Q: Let's start with the basics. The target is an HIRAN domain-containing protein from Alphaproteobacteria, possibly just one domain of it, and the binder is a nanobody.
Target sequence: MLPQGPAPIKRRGLLAGLAGLAGGLIAPRATQAAAAPSAPILLLESQVAGTAYYDAGKLLKGLSPGQRLTLRRQPDNRHDGLAIEVLVPDAGKLGYVPRIHNQPLARLMDAGKVLHAEVLALTPQEWEKVRIQVWMAG
Starting binder sequence: EVQLVESGGGLVQAGGSLGLSCSASGLTFSDALLGWYRQAPGKQREFVARITPDGITKYADTVKGRFTISRDNAKNTVYLQMNSLKPEDTAVYYCSSVGPGELAYWGQGTLVTVSS

The predicted pose of the binder on its target:
Amino acid sequence: MLPQGPAPIKRRGLLAGLAGLAGGLIAPRATQAAAAPSAPILLLESQVAGTAYYDAGKLLKGLSPGQRLTLRRQPDNRHDGLAIEVLVPDAGKLGYVPRIHNQPLARLMDAGKVLHAEVLALTPQEWEKVRIQVWMAG
Amino acid sequence: EVQLVESGGGLVQAGGSLGLSCSASGLTFSDALLGWYRQAPGKQREFVARITPDGITKYADTVKGRFTISRDNAKNTVYLQMNSLKPEDTAVYYCSSVGPGELAYWGQGTLVTVSS
Repeated sequence: MLPQGPAPIKRRGLLAGLAGLAGGLIAPRATQAAAAPSAPILLLESQVAGTAYYDAGKLLKGLSPGQRLTLRRQPDNRHDGLAIEVLVPDAGKLGYVPRIHNQPLARLMDAGKVLHAEVLALTPQEWEKVRIQVWMAG
Repeated sequence: EVQLVESGGGLVQAGGSLGLSCSASGLTFSDALLGWYRQAPGKQREFVARITPDGITKYADTVKGRFTISRDNAKNTVYLQMNSLKPEDTAVYYCSSVGPGELAYWGQGTLVTVSS
């Protein structure tokens, strides 16, 4: 039911003298935006922190842009209780979601949301060797 | 704010030696991986050496046996001792640090020029 407060019904129009005709006047069907599965919600594009620290260079040979990665919460990390590991499935640890970016993502994961990650780019000549994007289903 | 400040650069003759140091502030130094990179004019920055919190070192092949990285956690300082210098070692040398879960920080660099 719409606002109360009457927007006073116009005296006329579909309204003039025809107040009882429900259903005979077809408003354009509200095209609700299709409730299709929502597009993924991009949460972060970032370098993976610490790839040199964890000797991730050996893993780079097996990576390509678009490859899926696993995010894993590490709440017992003694340096950062919001830590999120970035893993190559079945191969090993690349590093972490950077501490400067990790709080909202960690809170989402701790609330049960599934976050997805994939390789966006490889930068093997730099200290941070992998860029990723992180998203969730809409 | 993290700050890394390199010093010790200068002009040295081929075959000579030079010690670089890098003072760090604004970070937990004892947990950091520390390293040195260098960039010659017109070239990409390249890895030189790194040292883990536990003292494990790694070197680029081009400097092995000539350069030594070390760290002094009490002084928040990382060092690069460079011996048997060659003209191709001429570059701006950058100190870098990265902690667990942090992006790397970089100093402004110190110029080393090796004359023949």
How does the starting design sit?

A: Mostly through CDR3, with help from CDR1 and the framework. Residues are counted straight along each chain. Nothing here was measured in a lab: structures and outcomes alike are computed predictions. In the model, the target's Trp127 is a broad aromatic surface touched by the binder's Leu33, Tyr37, Ser96, Val98, Ala104 and Trp106. Leu103 rests against the target's Gln47, Ala49, Pro98 and Glu128, while Asp31 and Pro100 lie against its His79. The binder's Pro53 touches the target's Tyr53. Two backbone hydrogen bonds help hold CDR3: Gly101 with the target's Arg99, and Ala104 with its Glu128.

Q: Take Ala104, near the end of CDR3. How would you describe the impact of arginine in place of Ala104 on binding?

A: Negative, most likely; the prediction is plainly worse, so the starting design stays the current lead. Ala104 lies against the target's Trp127 and its backbone bonds to Glu128. With Arg104 the model no longer places the binder with confidence, so there are no new contacts to read. A likely reason is size: a long, charged side chain replaces a very small one at a close contact.

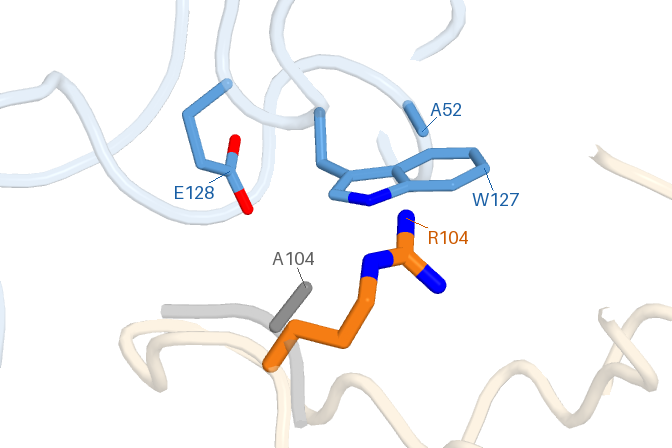
Arginine in place of Ala104, with the old side chain in gray, the new one in orange and the target's Ala52, Trp127 and Glu128 in blue. These views use one predicted model apiece and draw its polar contacts as dashes; a bond that most other predictions lack is treated as absent in the text.

Q: Next door is Leu103. Say we engineered tyrosine in place of Leu103 into the binder. Gain, loss, or no real change in binding?

A: A predicted loss, and a plain one; the current lead is unchanged. Leu103 fits among the target's Gln47, Ala49, Pro98 and Glu128. The tyrosine mutant has no reliable predicted placement. Tyrosine is bulkier than leucine and carries a polar hydroxyl, so it may not fit the space leucine fills.

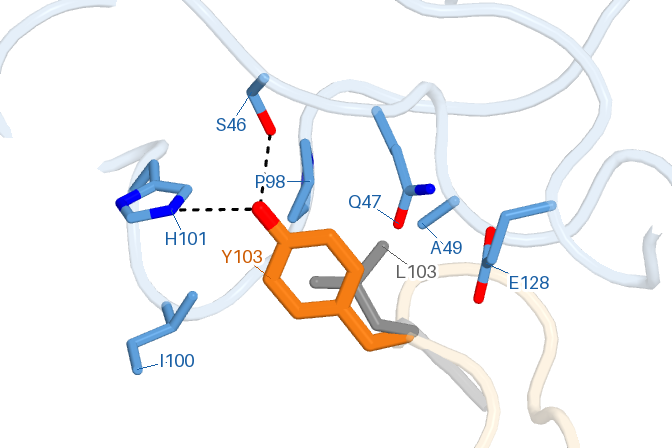
Tyrosine in place of Leu103, shown with the target's Ser46, Gln47, Ala49, Pro98, Ile100, His101 and Glu128.

Q: Now the start of CDR3. If you can, please tell me: with aspartate in place of Ser96, does the binder become less sticky toward the target?

A: Yes, less sticky, by prediction, and the current lead stays. Ser96 is small and lies against the target's Trp127. Once it is aspartate, the modelled complex is too uncertain to show what replaces that contact. One inference is that a negative charge is poorly suited to a spot facing a large aromatic ring.

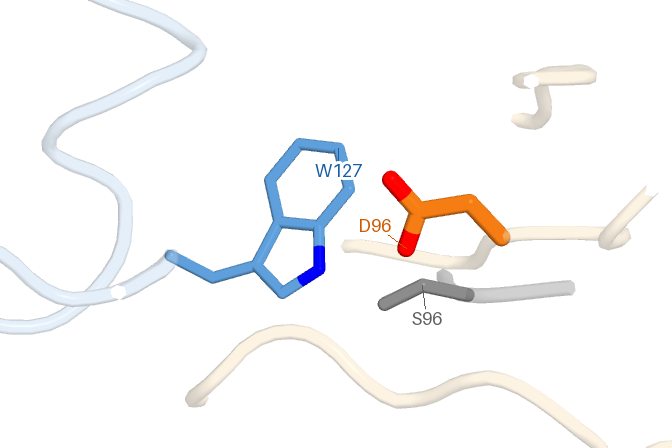
Aspartate in place of Ser96, shown with the target's Trp127.

Q: Val98 also meets Trp127. Would you keep the mutant with alanine in place of Val98 or drop it?

A: Keep it; predicted binding improves by a large margin, and this mutant becomes the current lead. Val98 touches the target's Trp127. Ala98 keeps that contact, and its backbone gains a hydrogen bond to the target's Tyr53. The smaller side chain may let the loop settle closer to the target, though that is an inference.

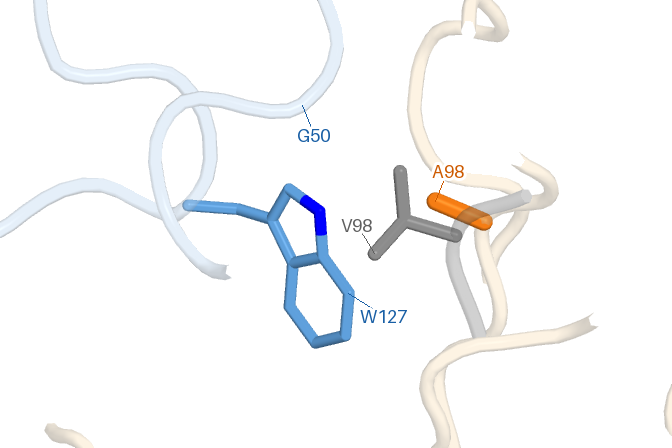
Alanine in place of Val98, shown with the target's Gly50 and Trp127.

Q: Working from that lead, consider Ser97, between Ser96 and Ala98. Is the mutant with aspartate in place of Ser97 a stronger binder than the current lead?

A: No, much weaker, according to the prediction, so the lead with Ala98 stands. Ser97 makes only marginal contact with the target's Trp127, and the aspartate mutant gives no dependable pose. So small a contact cannot account for so large a drop. The added charge may disturb the loop itself, but the contacts don't show it.

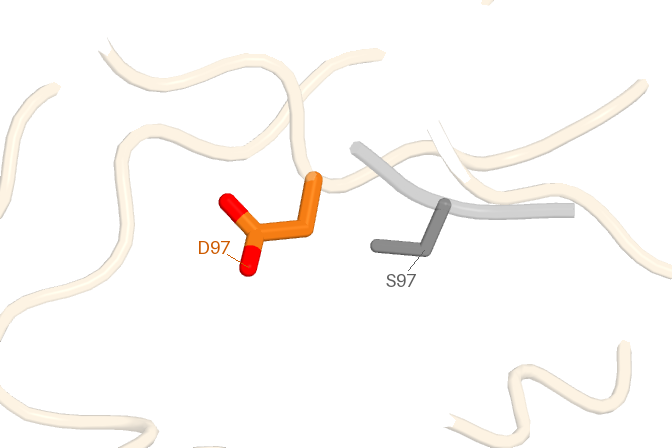
Aspartate in place of Ser97; no target residue is close enough to be drawn.

Q: Glu102 sits further along CDR3. How would you describe the impact of lysine in place of Glu102 on binding?

A: Strongly negative, most likely, and the mutant is not carried forward. In the current lead Glu102 is only lightly in touch with the target's Ala49, Gly50, Arg99 and Glu128. With Lys102, confidence in the complex is lost. Charge offers a simple inference: glutamate's negative charge suits nearby Arg99, whereas lysine sets positive against positive.

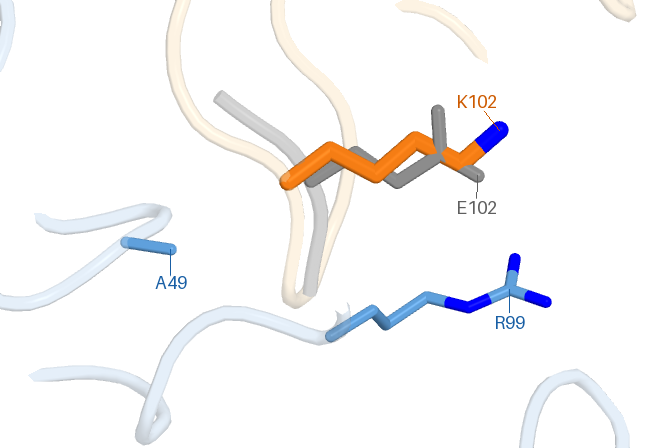
Lysine in place of Glu102, shown with the target's Ala49 and Arg99.

Q: Over to CDR1. Say we engineered isoleucine in place of Leu34 into the binder. Gain, loss, or no real change in binding?

A: No real change is predicted, so the current lead remains. Leu34 just grazes the target's Trp127, and Ile34 does the same. The two side chains are equally greasy and nearly the same size, which probably explains the tie.

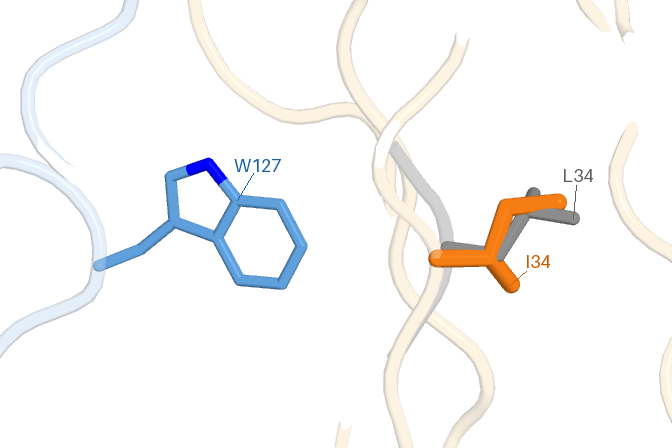
Isoleucine in place of Leu34, shown with the target's Trp127.

Q: Back to Leu103, this time with a smaller greasy residue. If you can, please tell me: with valine in place of Leu103, does the binder become less sticky toward the target?

A: Yes, far less sticky, the prediction says; the current lead keeps Leu103. Leucine's contacts with the target's Gln47, Ala49, Pro98 and Glu128 are the ones at stake, and the valine mutant has no trustworthy pose to compare. Valine is just as water-averse but shorter, so it may not fill the same space. Greasiness alone doesn't seem to be enough here.

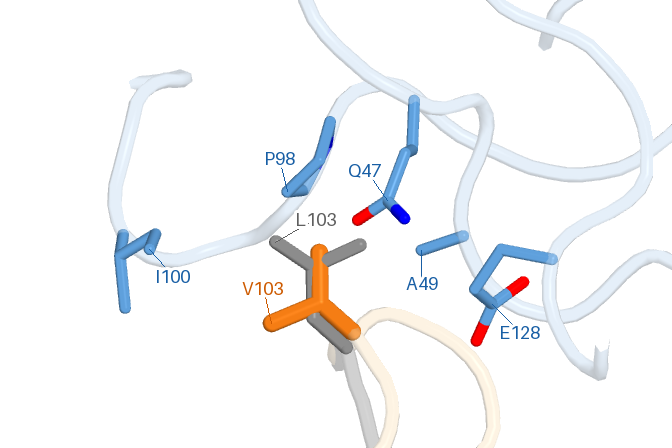
Valine in place of Leu103, shown with the target's Gln47, Ala49, Pro98, Ile100 and Glu128.

Q: And Glu102 again, now losing its charge without gaining the opposite one. Would you keep the mutant with serine in place of Glu102 or drop it?

A: Drop it; predicted binding suffers badly, and the current lead is untouched. Glutamate's light contacts include the target's Arg99. Serine is short and uncharged, and the model cannot settle on a pose with it. As with lysine, the mutant lacks a negative charge near Arg99, which is a plausible reason for the drop.

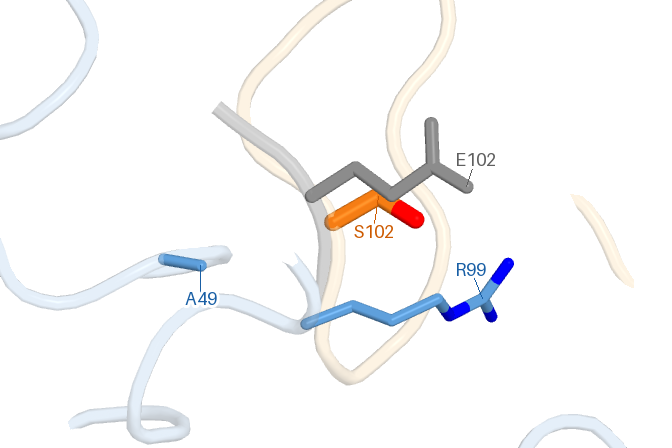
Serine in place of Glu102, shown with the target's Ala49 and Arg99.

Q: One more at Leu103: is the mutant with histidine in place of Leu103 a stronger binder than the current lead?

A: No, it is predicted to be much weaker, so Leu103 stays in the lead. The leucine touches the target's Gln47, Ala49, Pro98 and Glu128; the histidine mutant yields no confident arrangement. Histidine is more polar and differently shaped, so it probably makes a poor stand-in for a compact, greasy side chain.

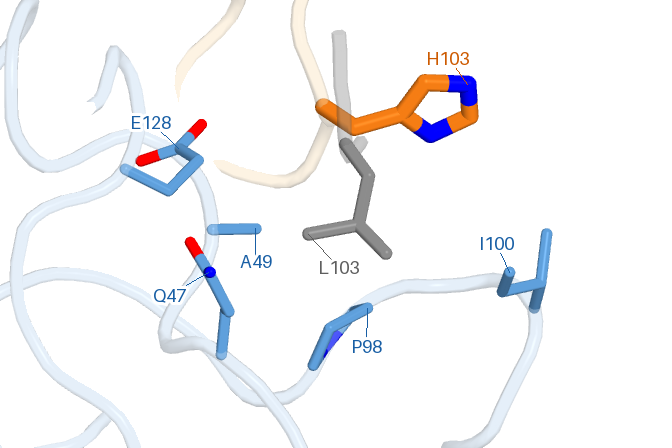
Histidine in place of Leu103, shown with the target's Gln47, Ala49, Pro98, Ile100 and Glu128.

Q: Gly101 has no side chain and holds the target's Arg99 through its backbone. How would you describe the impact of valine in place of Gly101 on binding?

A: Positive, most likely, by a clear margin; the current lead now carries Val101 as well as Ala98. The backbone hydrogen bonding with Arg99 survives, and the new side chain rests on the target's His79 and Tyr96. Nearby, Pro100 gains contact with Tyr54 and a backbone hydrogen bond to it, and Glu102 now lies against Arg99. The likely reason is that valine adds a greasy surface where glycine offered none.

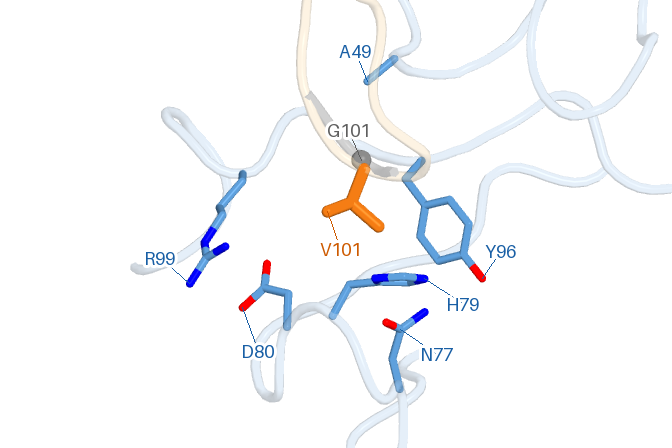
Valine in place of Gly101, shown with the target's Ala49, Asn77, His79, Asp80, Tyr96 and Arg99.

Q: In this new lead, Glu102 forms a salt bridge with Arg99. Say we engineered aspartate in place of Glu102 into the binder. Gain, loss, or no real change in binding?

A: No real change, by prediction, and the current lead keeps glutamate. Glu102 both lies against the target's Arg99 and pairs with its charge. Asp102 is shorter and loses the first contact but keeps the salt bridge. Retaining the negative charge probably matters more than the exact length.

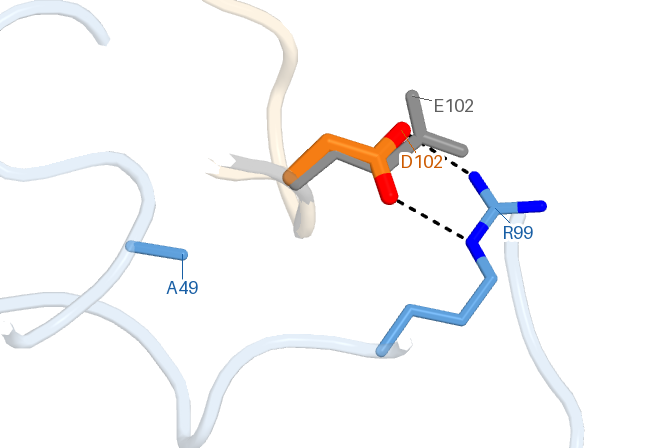
Aspartate in place of Glu102, shown with the target's Ala49 and Arg99.

Q: What about a small polar residue at 101? If you can, please tell me: with serine in place of Val101, does the binder become less sticky toward the target?

A: Yes, less sticky in the prediction, so Val101 stays in the current lead. Ser101 still touches the target's Tyr96 and keeps the backbone bonding with Arg99, but it loses His79. Elsewhere, Asp31 loses a salt bridge with the target's Arg78, and Pro100 loses its backbone bond to Tyr54 and its contact with His79. Serine's smaller, more polar side chain probably covers this patch less well.

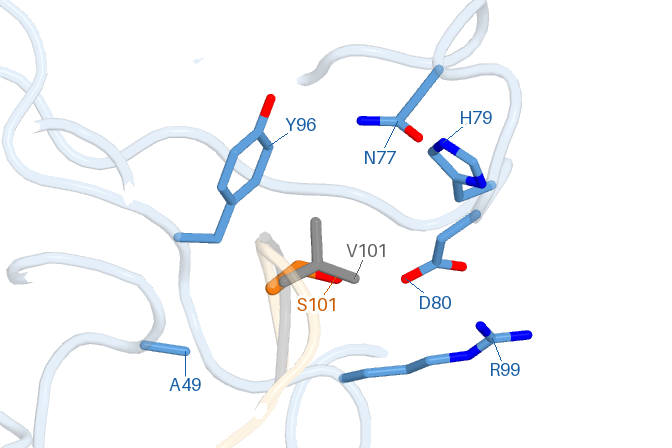
Serine in place of Val101, shown with the target's Ala49, Asn77, His79, Asp80, Tyr96 and Arg99.

Q: Asp31, in CDR1, has that salt bridge with Arg78. Would you keep the mutant with glutamate in place of Asp31 or drop it?

A: Either way; predicted binding doesn't shift, and the current lead stays with aspartate. Asp31 pairs with the target's Arg78, makes a backbone hydrogen bond to Tyr53 and touches His79. Glu31 keeps the first two and gives up only the His79 contact. The two acids carry the same charge, which fits the even result.

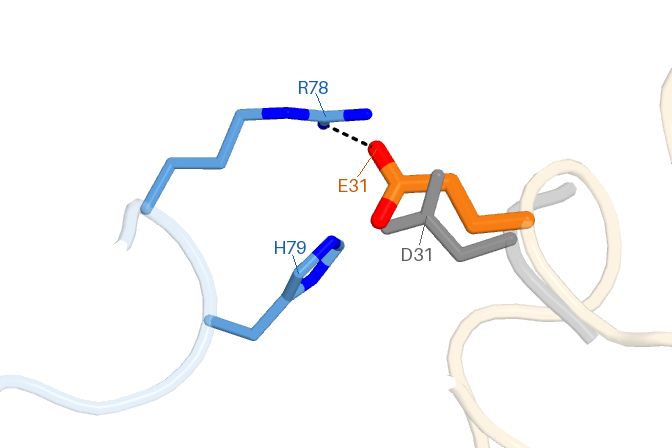
Glutamate in place of Asp31, shown with the target's Arg78 and His79.

Q: Pro100 lies among the target's Tyr53, Tyr54 and His79. Is the mutant with isoleucine in place of Pro100 a stronger binder than the current lead?

A: Yes, stronger, by a clear predicted margin, and it becomes the current lead. Ile100 keeps Tyr53 and His79, loses Tyr54, and gains backbone hydrogen bonding with the target's Gly50. Leu33 and Ala98 gain backbone bonds to Tyr53, and Tyr37 gains a side-chain bond to the backbone of Gln125. There are costs: Asp31 loses its bonds to Tyr53 and Arg78, and Leu103 loses Ala49. The gains seem to outweigh them, perhaps because isoleucine lacks proline's rigid ring.

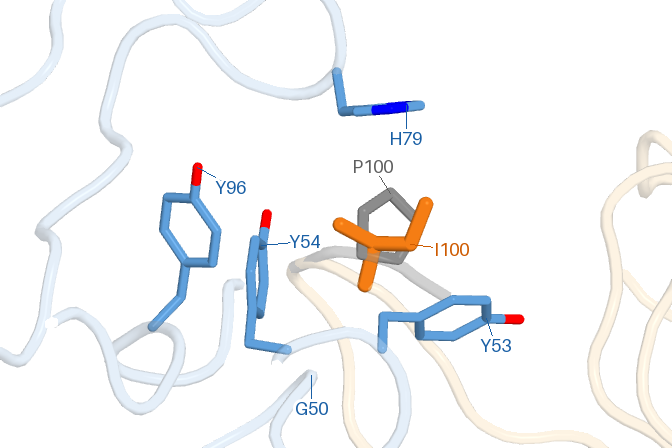
Isoleucine in place of Pro100, shown with the target's Gly50, Tyr53, Tyr54, His79 and Tyr96.

Q: Which design comes out best overall?

A: That last mutant, which carries Ala98, Ile100 and Val101 and is predicted to be far better than the starting design.
Final binder sequence: EVQLVESGGGLVQAGGSLGLSCSASGLTFSDALLGWYRQAPGKQREFVARITPDGITKYADTVKGRFTISRDNAKNTVYLQMNSLKPEDTAVYYCSSAGIVELAYWGQGTLVTVSS

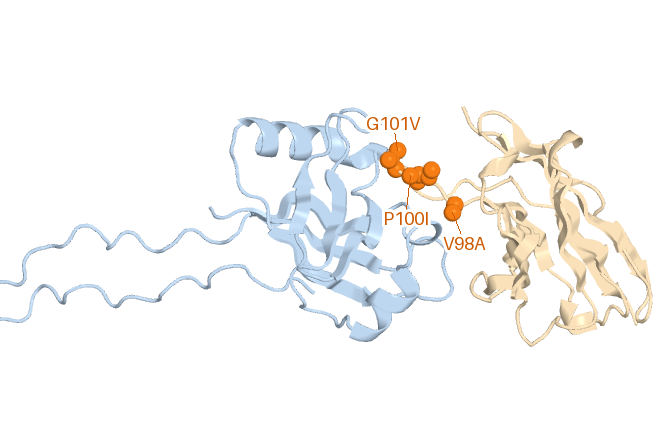
The whole final complex, with the target in pale blue, the binder in pale orange and the changed side chains as orange spheres.

Q: So what does this target want from a binder?

A: The predictions favor a CDR3 that lies snugly along the target, with small residues facing Trp127. Alanine does better than valine at 98, and alanine better than arginine at 104. Aspartate is best avoided at 96 and 97, though it was the only replacement tried at either.

Position 101 favors a greasy side chain against His79 and Tyr96: valine beats both glycine and serine. Isoleucine is favored over proline at 100, but contacts shifted in several places at once, so the cause is less certain.

Position 102 needs a negative charge near Arg99. Glutamate and aspartate come out level, while serine and lysine fail badly. Position 103 is the strictest, since leucine outdoes tyrosine, valine and histidine, which points to both greasiness and a particular size and shape. Positions 31 and 34 tolerate a close relative, either acid at 31 and leucine or isoleucine at 34. Whether any of these designs truly binds remains unknown.